# Fitting a helical minibinder to a DUF5648 domain

The starting design is a 92-residue minibinder that rests its second and third helices against a DUF5648 domain-containing protein from Micromonosporaceae. Every structure and binding effect described here is computed, and nothing has been measured.

The target sequence, possibly one domain of the protein: MLVPTGPVAAAPPPDPVNGTSLYQWWNAARGDYYAAGTEVGNLSAVQNGYAKLRVEGAVITSDTAGTVPLYLFWNPWRQDNYTTATQEGIQSAIAYGYQYVRVEGRVFTTQVAASVPLYTYWNAANADNLTVANPATMNEAVARGYVRVRLEGYVYPAT

The starting binder: IKQLDFTLTKKQEDEMFKIHKKFFKEHGLYGKFTEQRLKSIFMNLLAVFKNPEETKGLFKVIKKVLFKKGMTEKQFEQLLDLLEELIKKAQQ

Binder helix 2 follows the target from I94 to Y100, with S40 and N44 hydrogen bonding to exposed backbone. Helix 3 sets L58 against the target's F73 and Y100, and V61 against the target helix bearing Q87, I90, Q91 and I94.

Each variant makes two swaps in the incumbent, the best binder so far, and is judged against it.

## The exposed backbone and aromatic patch

What does R37->M + N44->D do? It is predicted to destabilize the complex severely, leaving no reliable pose. R37 lies against the target's I94 and A95, while N44 hydrogen bonds to the backbone of target Y98 and Y100. Aspartate lacks asparagine's donor group, a plausible cause, though the swaps cannot be separated here.

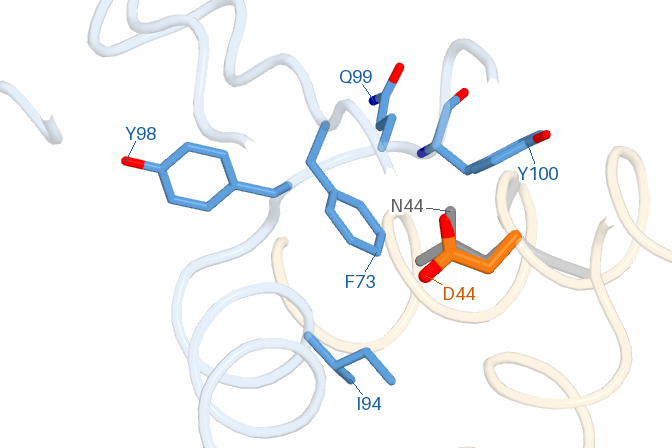
N44->D laid onto the earlier design's pose near target Y98 and Y100, with the old side chain gray, the new one orange and target residues blue. In every panel, a dashed line is a polar contact in that particular model; only those that persist from model to model count as bonds in the text.

How does M43->L + L58->I fare? Predicted binding is improved, and this becomes the incumbent. L43 keeps methionine's contact with target Q99. I58 retains the target's F73 and Y100 and adds Y71, so branching nearer the backbone may suit this aromatic patch. Binder Q36 also gains contact with target G97.

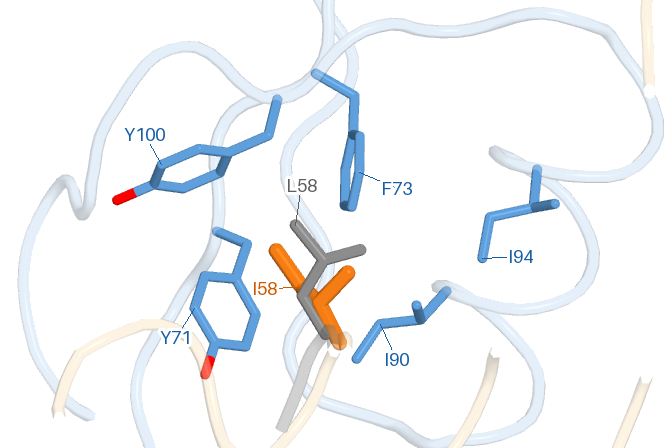
L58->I among target Y71, F73 and Y100.

What about S40->D + V61->F? The pair is computed to be highly unfavorable, with no dependable placement. S40 sits against target I94 and G97 and bonds to the Y98 backbone, while V61 nestles against the target helix. A charge beside backbone carbonyls or a ring in valine's space could each be responsible.

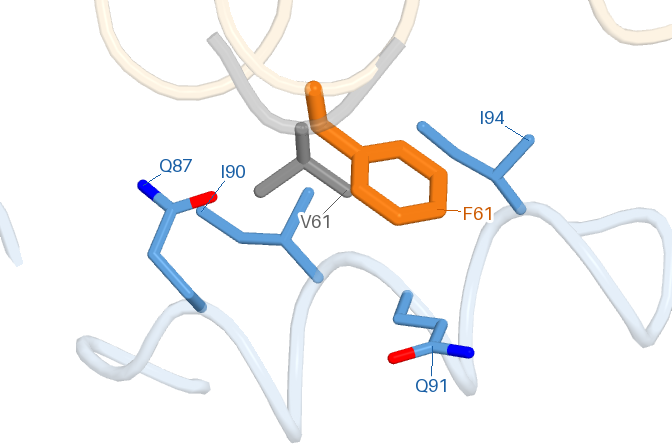
V61->F beside target Q87, I90, Q91 and I94.

## The start of helix 3

Can the binder take E54->Y + I62->R? Predicted binding is sharply reduced, and the pose becomes uncertain. E54 hydrogen bonds to target Y100 and touches V103, an arrangement a rigid ring may not reproduce. I62 only grazes target I94, but arginine would bring charge to that greasy spot.

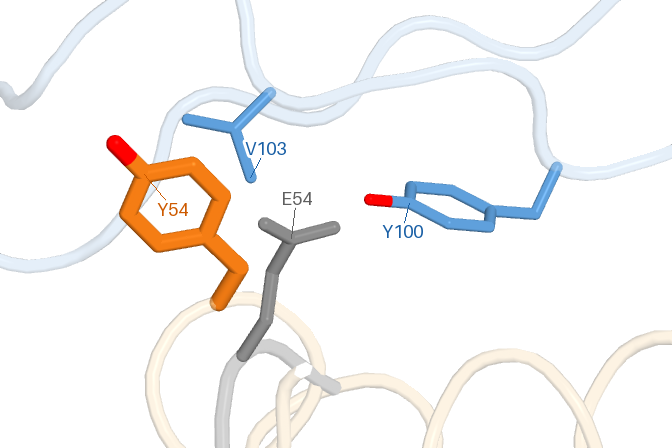
E54->Y near target Y100 and V103.

Does Q36->R + E54->D make a difference? Predicted binding is essentially unchanged, so the incumbent stays. R36 gives up a hydrogen bond to the target's Y96 backbone and reaches W77. The shorter D54 loses target Y100 and V103 but keeps its backbone bond to Y71. Either the lost contacts matter little or the swaps offset each other.

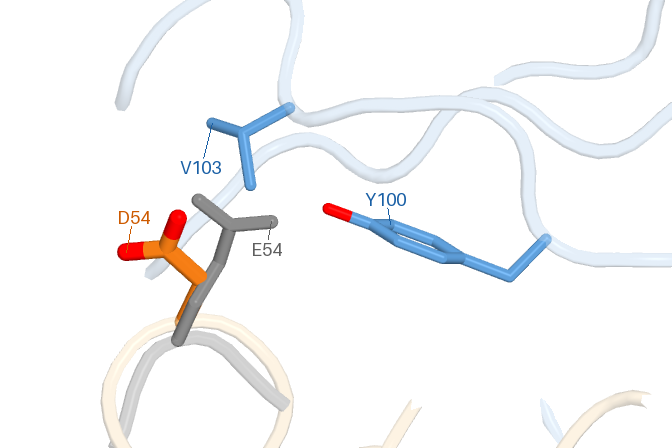
E54->D beside target Y100 and V103.

## Along the target's I94 to G97 stretch

Where does R37->V + I58->L lead? It is predicted to impair binding. Valine only brushes target I94 and A95, perhaps because it lacks arginine's long hydrocarbon stem. Leucine at 58 lets go of target Y71, and binder Q36 slips off target G97.

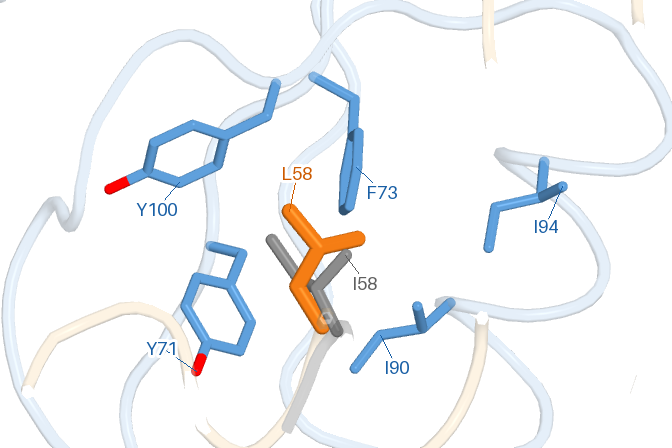
I58->L against target Y71, F73 and Y100.

And R37->K + I62->M? This variant is predicted to be damaging. Lysine keeps the charge and the contact with target A95 but loses I94, suggesting that charge alone is not enough at 37. M62 settles onto target I94, while binder Q36 again leaves G97.

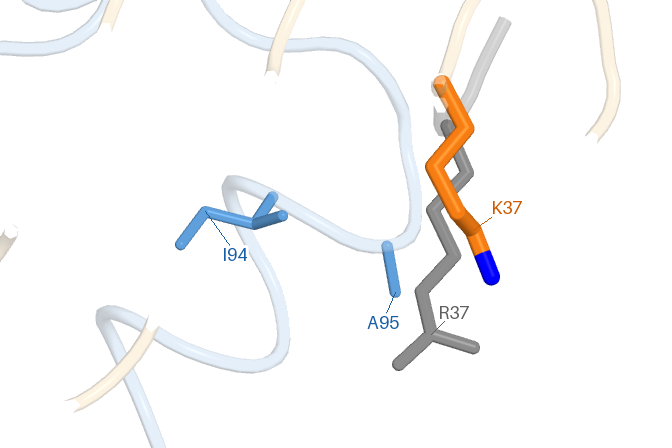
R37->K next to target I94 and A95.

What follows from S40->R + I58->M? The swaps are predicted to destabilize the complex. R40 reaches target P76, W77 and Q99 and makes new hydrogen bonds, but abandons serine's contact with I94 and its bond to the Y98 backbone. M58 misses target Y71. A longer reach seemingly fails to replace the close fit.

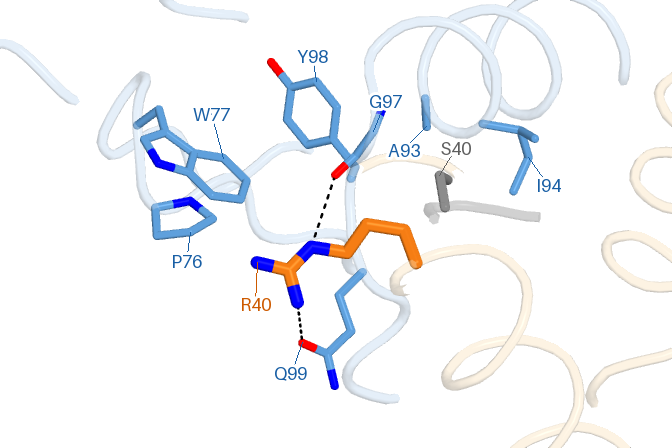
S40->R among target P76, W77, G97, Y98 and Q99.

How does Q36->V + K56->M compare? It is computed to be favorable and takes over as incumbent. V36 drops the bond to the target's Y96 backbone and only skims A95 to G97. M56, like the lysine, hardly meets target Y71. Binder I62 now rests on target I94, but the contacts offer little other explanation.

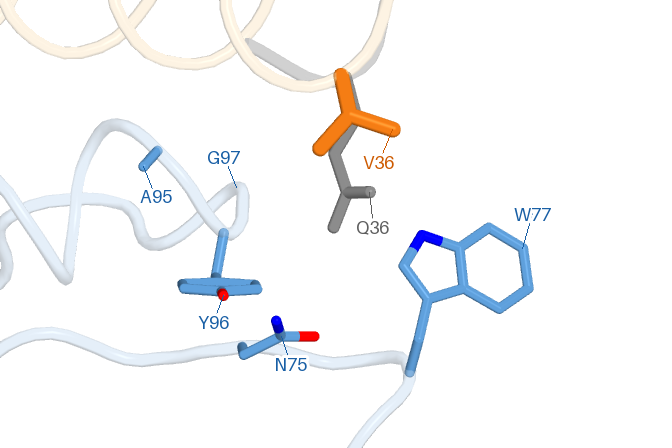
Q36->V near target A95, Y96 and G97.

What happens with R37->Q + I58->L? Predicted binding is reduced. Q37 gains a hydrogen bond to the target's A95 backbone but leaves I94, as does binder S40. L58 again lacks target Y71. The new polar bond apparently cannot cover the lost packing.

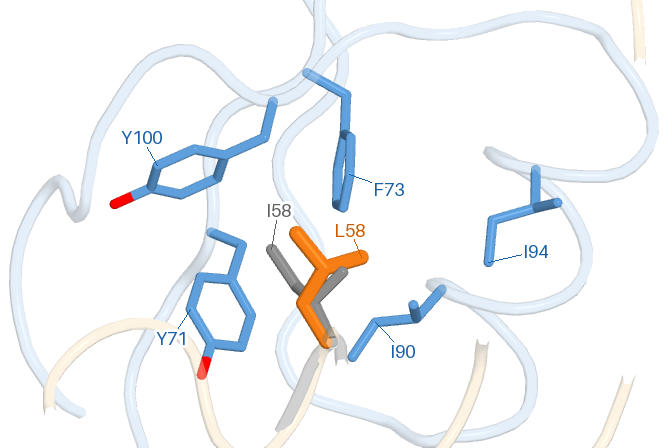
I58->L beside target Y71, F73 and Y100.

## Helix 3 and the neighboring Q99

What is the effect of I58->L + V61->T? It is computed to be unfavorable. T61 keeps valine's target partners Q87, I90 and Q91, but brings a hydroxyl to a partly nonpolar surface. Binder K64 gains a hydrogen bond to target Q87, while I62 leaves I94. L58 loses target Y71, a recurring and possibly costly change.

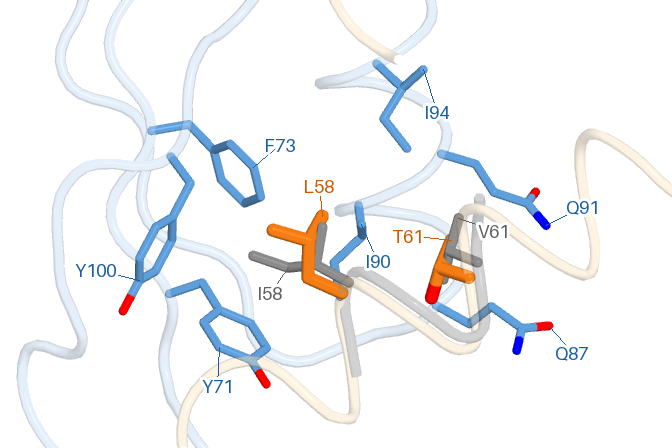
I58->L + V61->T facing target Y71, F73, Q87, I90 and Y100.

How do E54->V + G57->V turn out? Together they are predicted to impair binding. V54 keeps its backbone bond to target Y71 but loses Y100 and V103. V57 touches target Y71 and I90, yet glycine's backbone bond to Y71 disappears. Having no side chain may be what lets glycine approach closely enough.

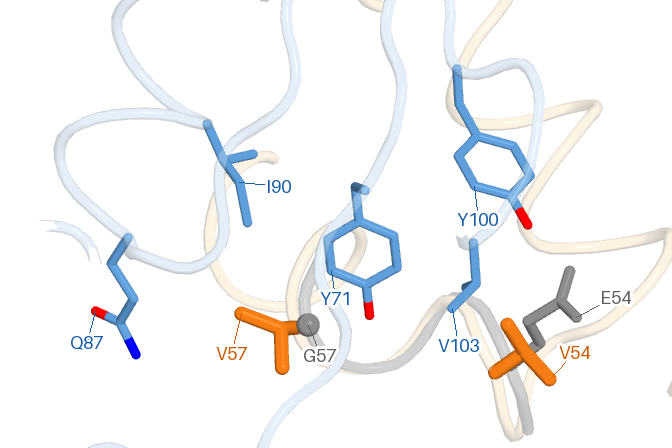
E54->V + G57->V near target Y71, I90, Y100 and V103.

What comes of L43->R + I62->Q? The variant is predicted to be severely damaging. R43 adds a hydrogen bond to leucine's contact with target Q99, and Q62 stays on target I94. However, binder S40 loses both its packing and its backbone bond at I94. Replacing two hydrophobic side chains with polar ones may unsettle the helices.

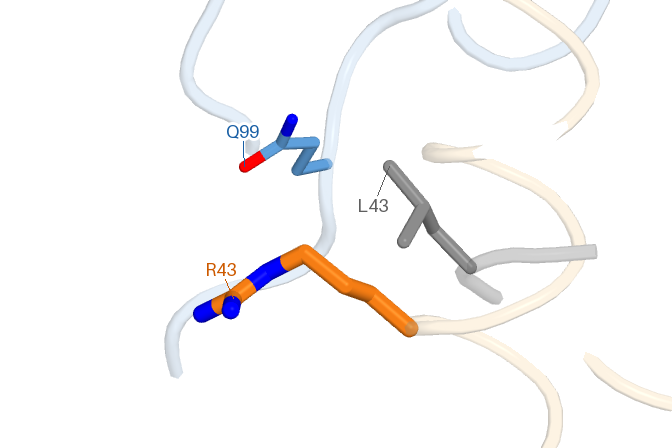
L43->R alongside target Q99.

## Contacts around I94, A95 and Y100

How is R37->L + T55->I received? Predicted binding is greatly reduced. L37 holds target I94 but loses A95. I55 keeps threonine's contact with target Y100 and adds Y71. These modest changes do not explain so large a drop.

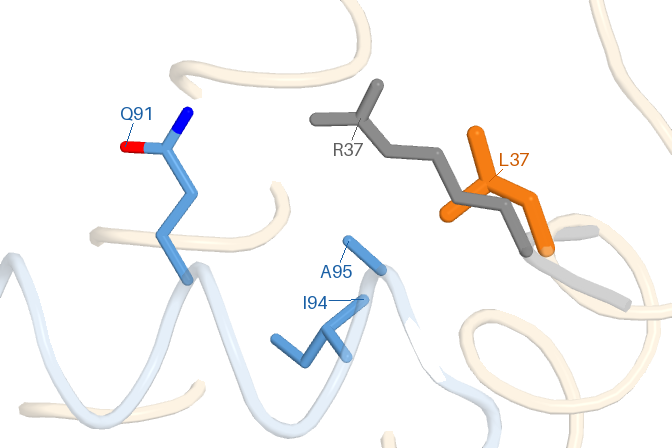
R37->L by target Q91, I94 and A95.

What does R37->M + I58->Q bring? It is predicted to destabilize the complex heavily, and no trustworthy pose emerges. R37's packing on target I94 and A95 is at stake, as is I58's on Y71, F73 and Y100. Burying a polar amide among those rings is probably costly, although methionine could contribute.

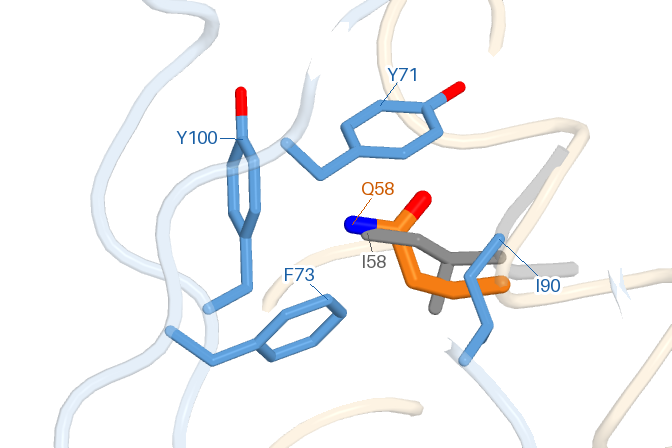
I58->Q amid target Y71, F73 and Y100.

And R37->M + K88->E? This pair is predicted to be advantageous and becomes the incumbent. M37 covers both target I94 and A95, as arginine does, without the charge. Binder position 88, on helix 4, has no lasting target contact before or after, so any effect is presumably indirect. Credit cannot be divided, but the two earlier losses with M37 now point toward N44->D and I58->Q.

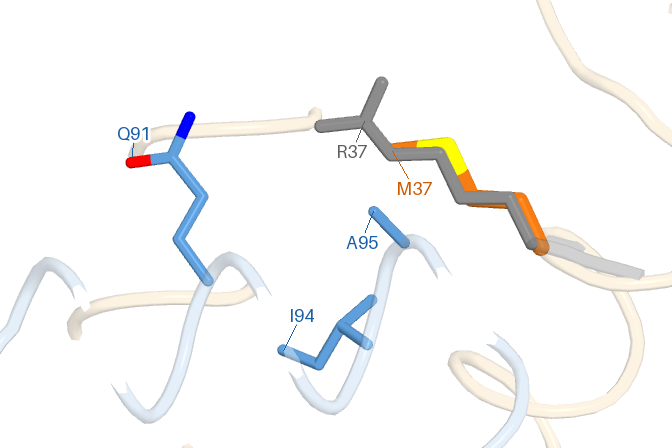
R37->M beside target Q91, I94 and A95.

Does V36->M + K64->E shift anything? It is predicted to be tolerated, with no real change, and is not kept. M36 lies more fully on target Y96 and G97 than valine does, while binder V65 loses target Q91. Position 64 only grazes target Q87 with either charge, suggesting a peripheral role.

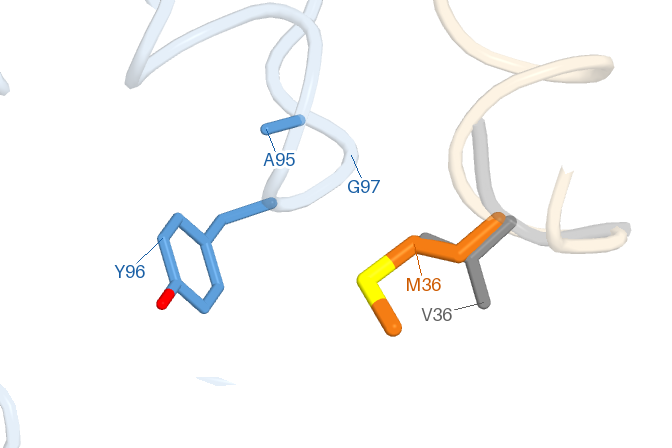
V36->M near target A95, Y96 and G97.

## What the target asks of a binder

The best design carries Q36->V, R37->M, M43->L, K56->M, L58->I and K88->E. Its interface is modelled with confidence, and its predicted binding is far better than the starting design's.

Its sequence: IKQLDFTLTKKQEDEMFKIHKKFFKEHGLYGKFTEVMLKSIFLNLLAVFKNPEETMGIFKVIKKVLFKKGMTEKQFEQLLDLLEELIEKAQQ

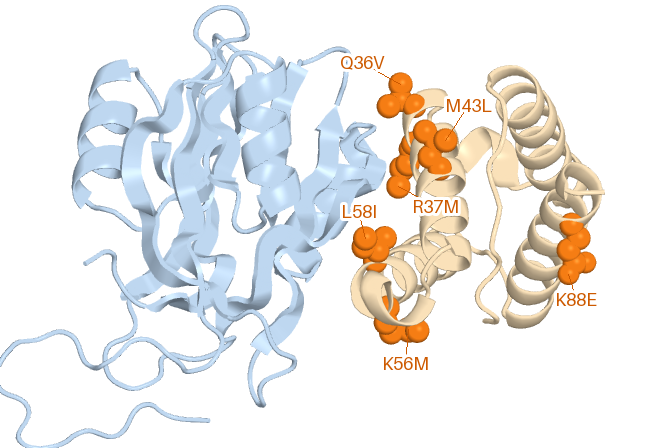
The whole final complex, with the target pale blue, the binder pale orange and side chains that differ from the start as orange spheres.

With every swap made in a pair, these preferences are inferences. On helix 2, the predictions favor a long, flexible side chain at 37, such as methionine, spanning target I94 and A95. They favor a small serine at 40 and asparagine at 44 to bond with the target backbone, and leucine at 43 against target Q99.

On helix 3, they favor isoleucine at 58 among target Y71, F73 and Y100, glycine at 57 for the backbone bond to Y71, and valine at 61 on the target helix. An acidic residue at 54, threonine at 55 and isoleucine at 62 are worth keeping, while 36 and 64 look permissive.

The predictions argue against charge or bulk at 40, aspartate at 44, a side chain at 57, a ring at 61, and polar residues at 58, 61 or 62. Extra hydrogen bonds are unlikely to pay if they cost close packing on the target's I94 or its aromatic patch.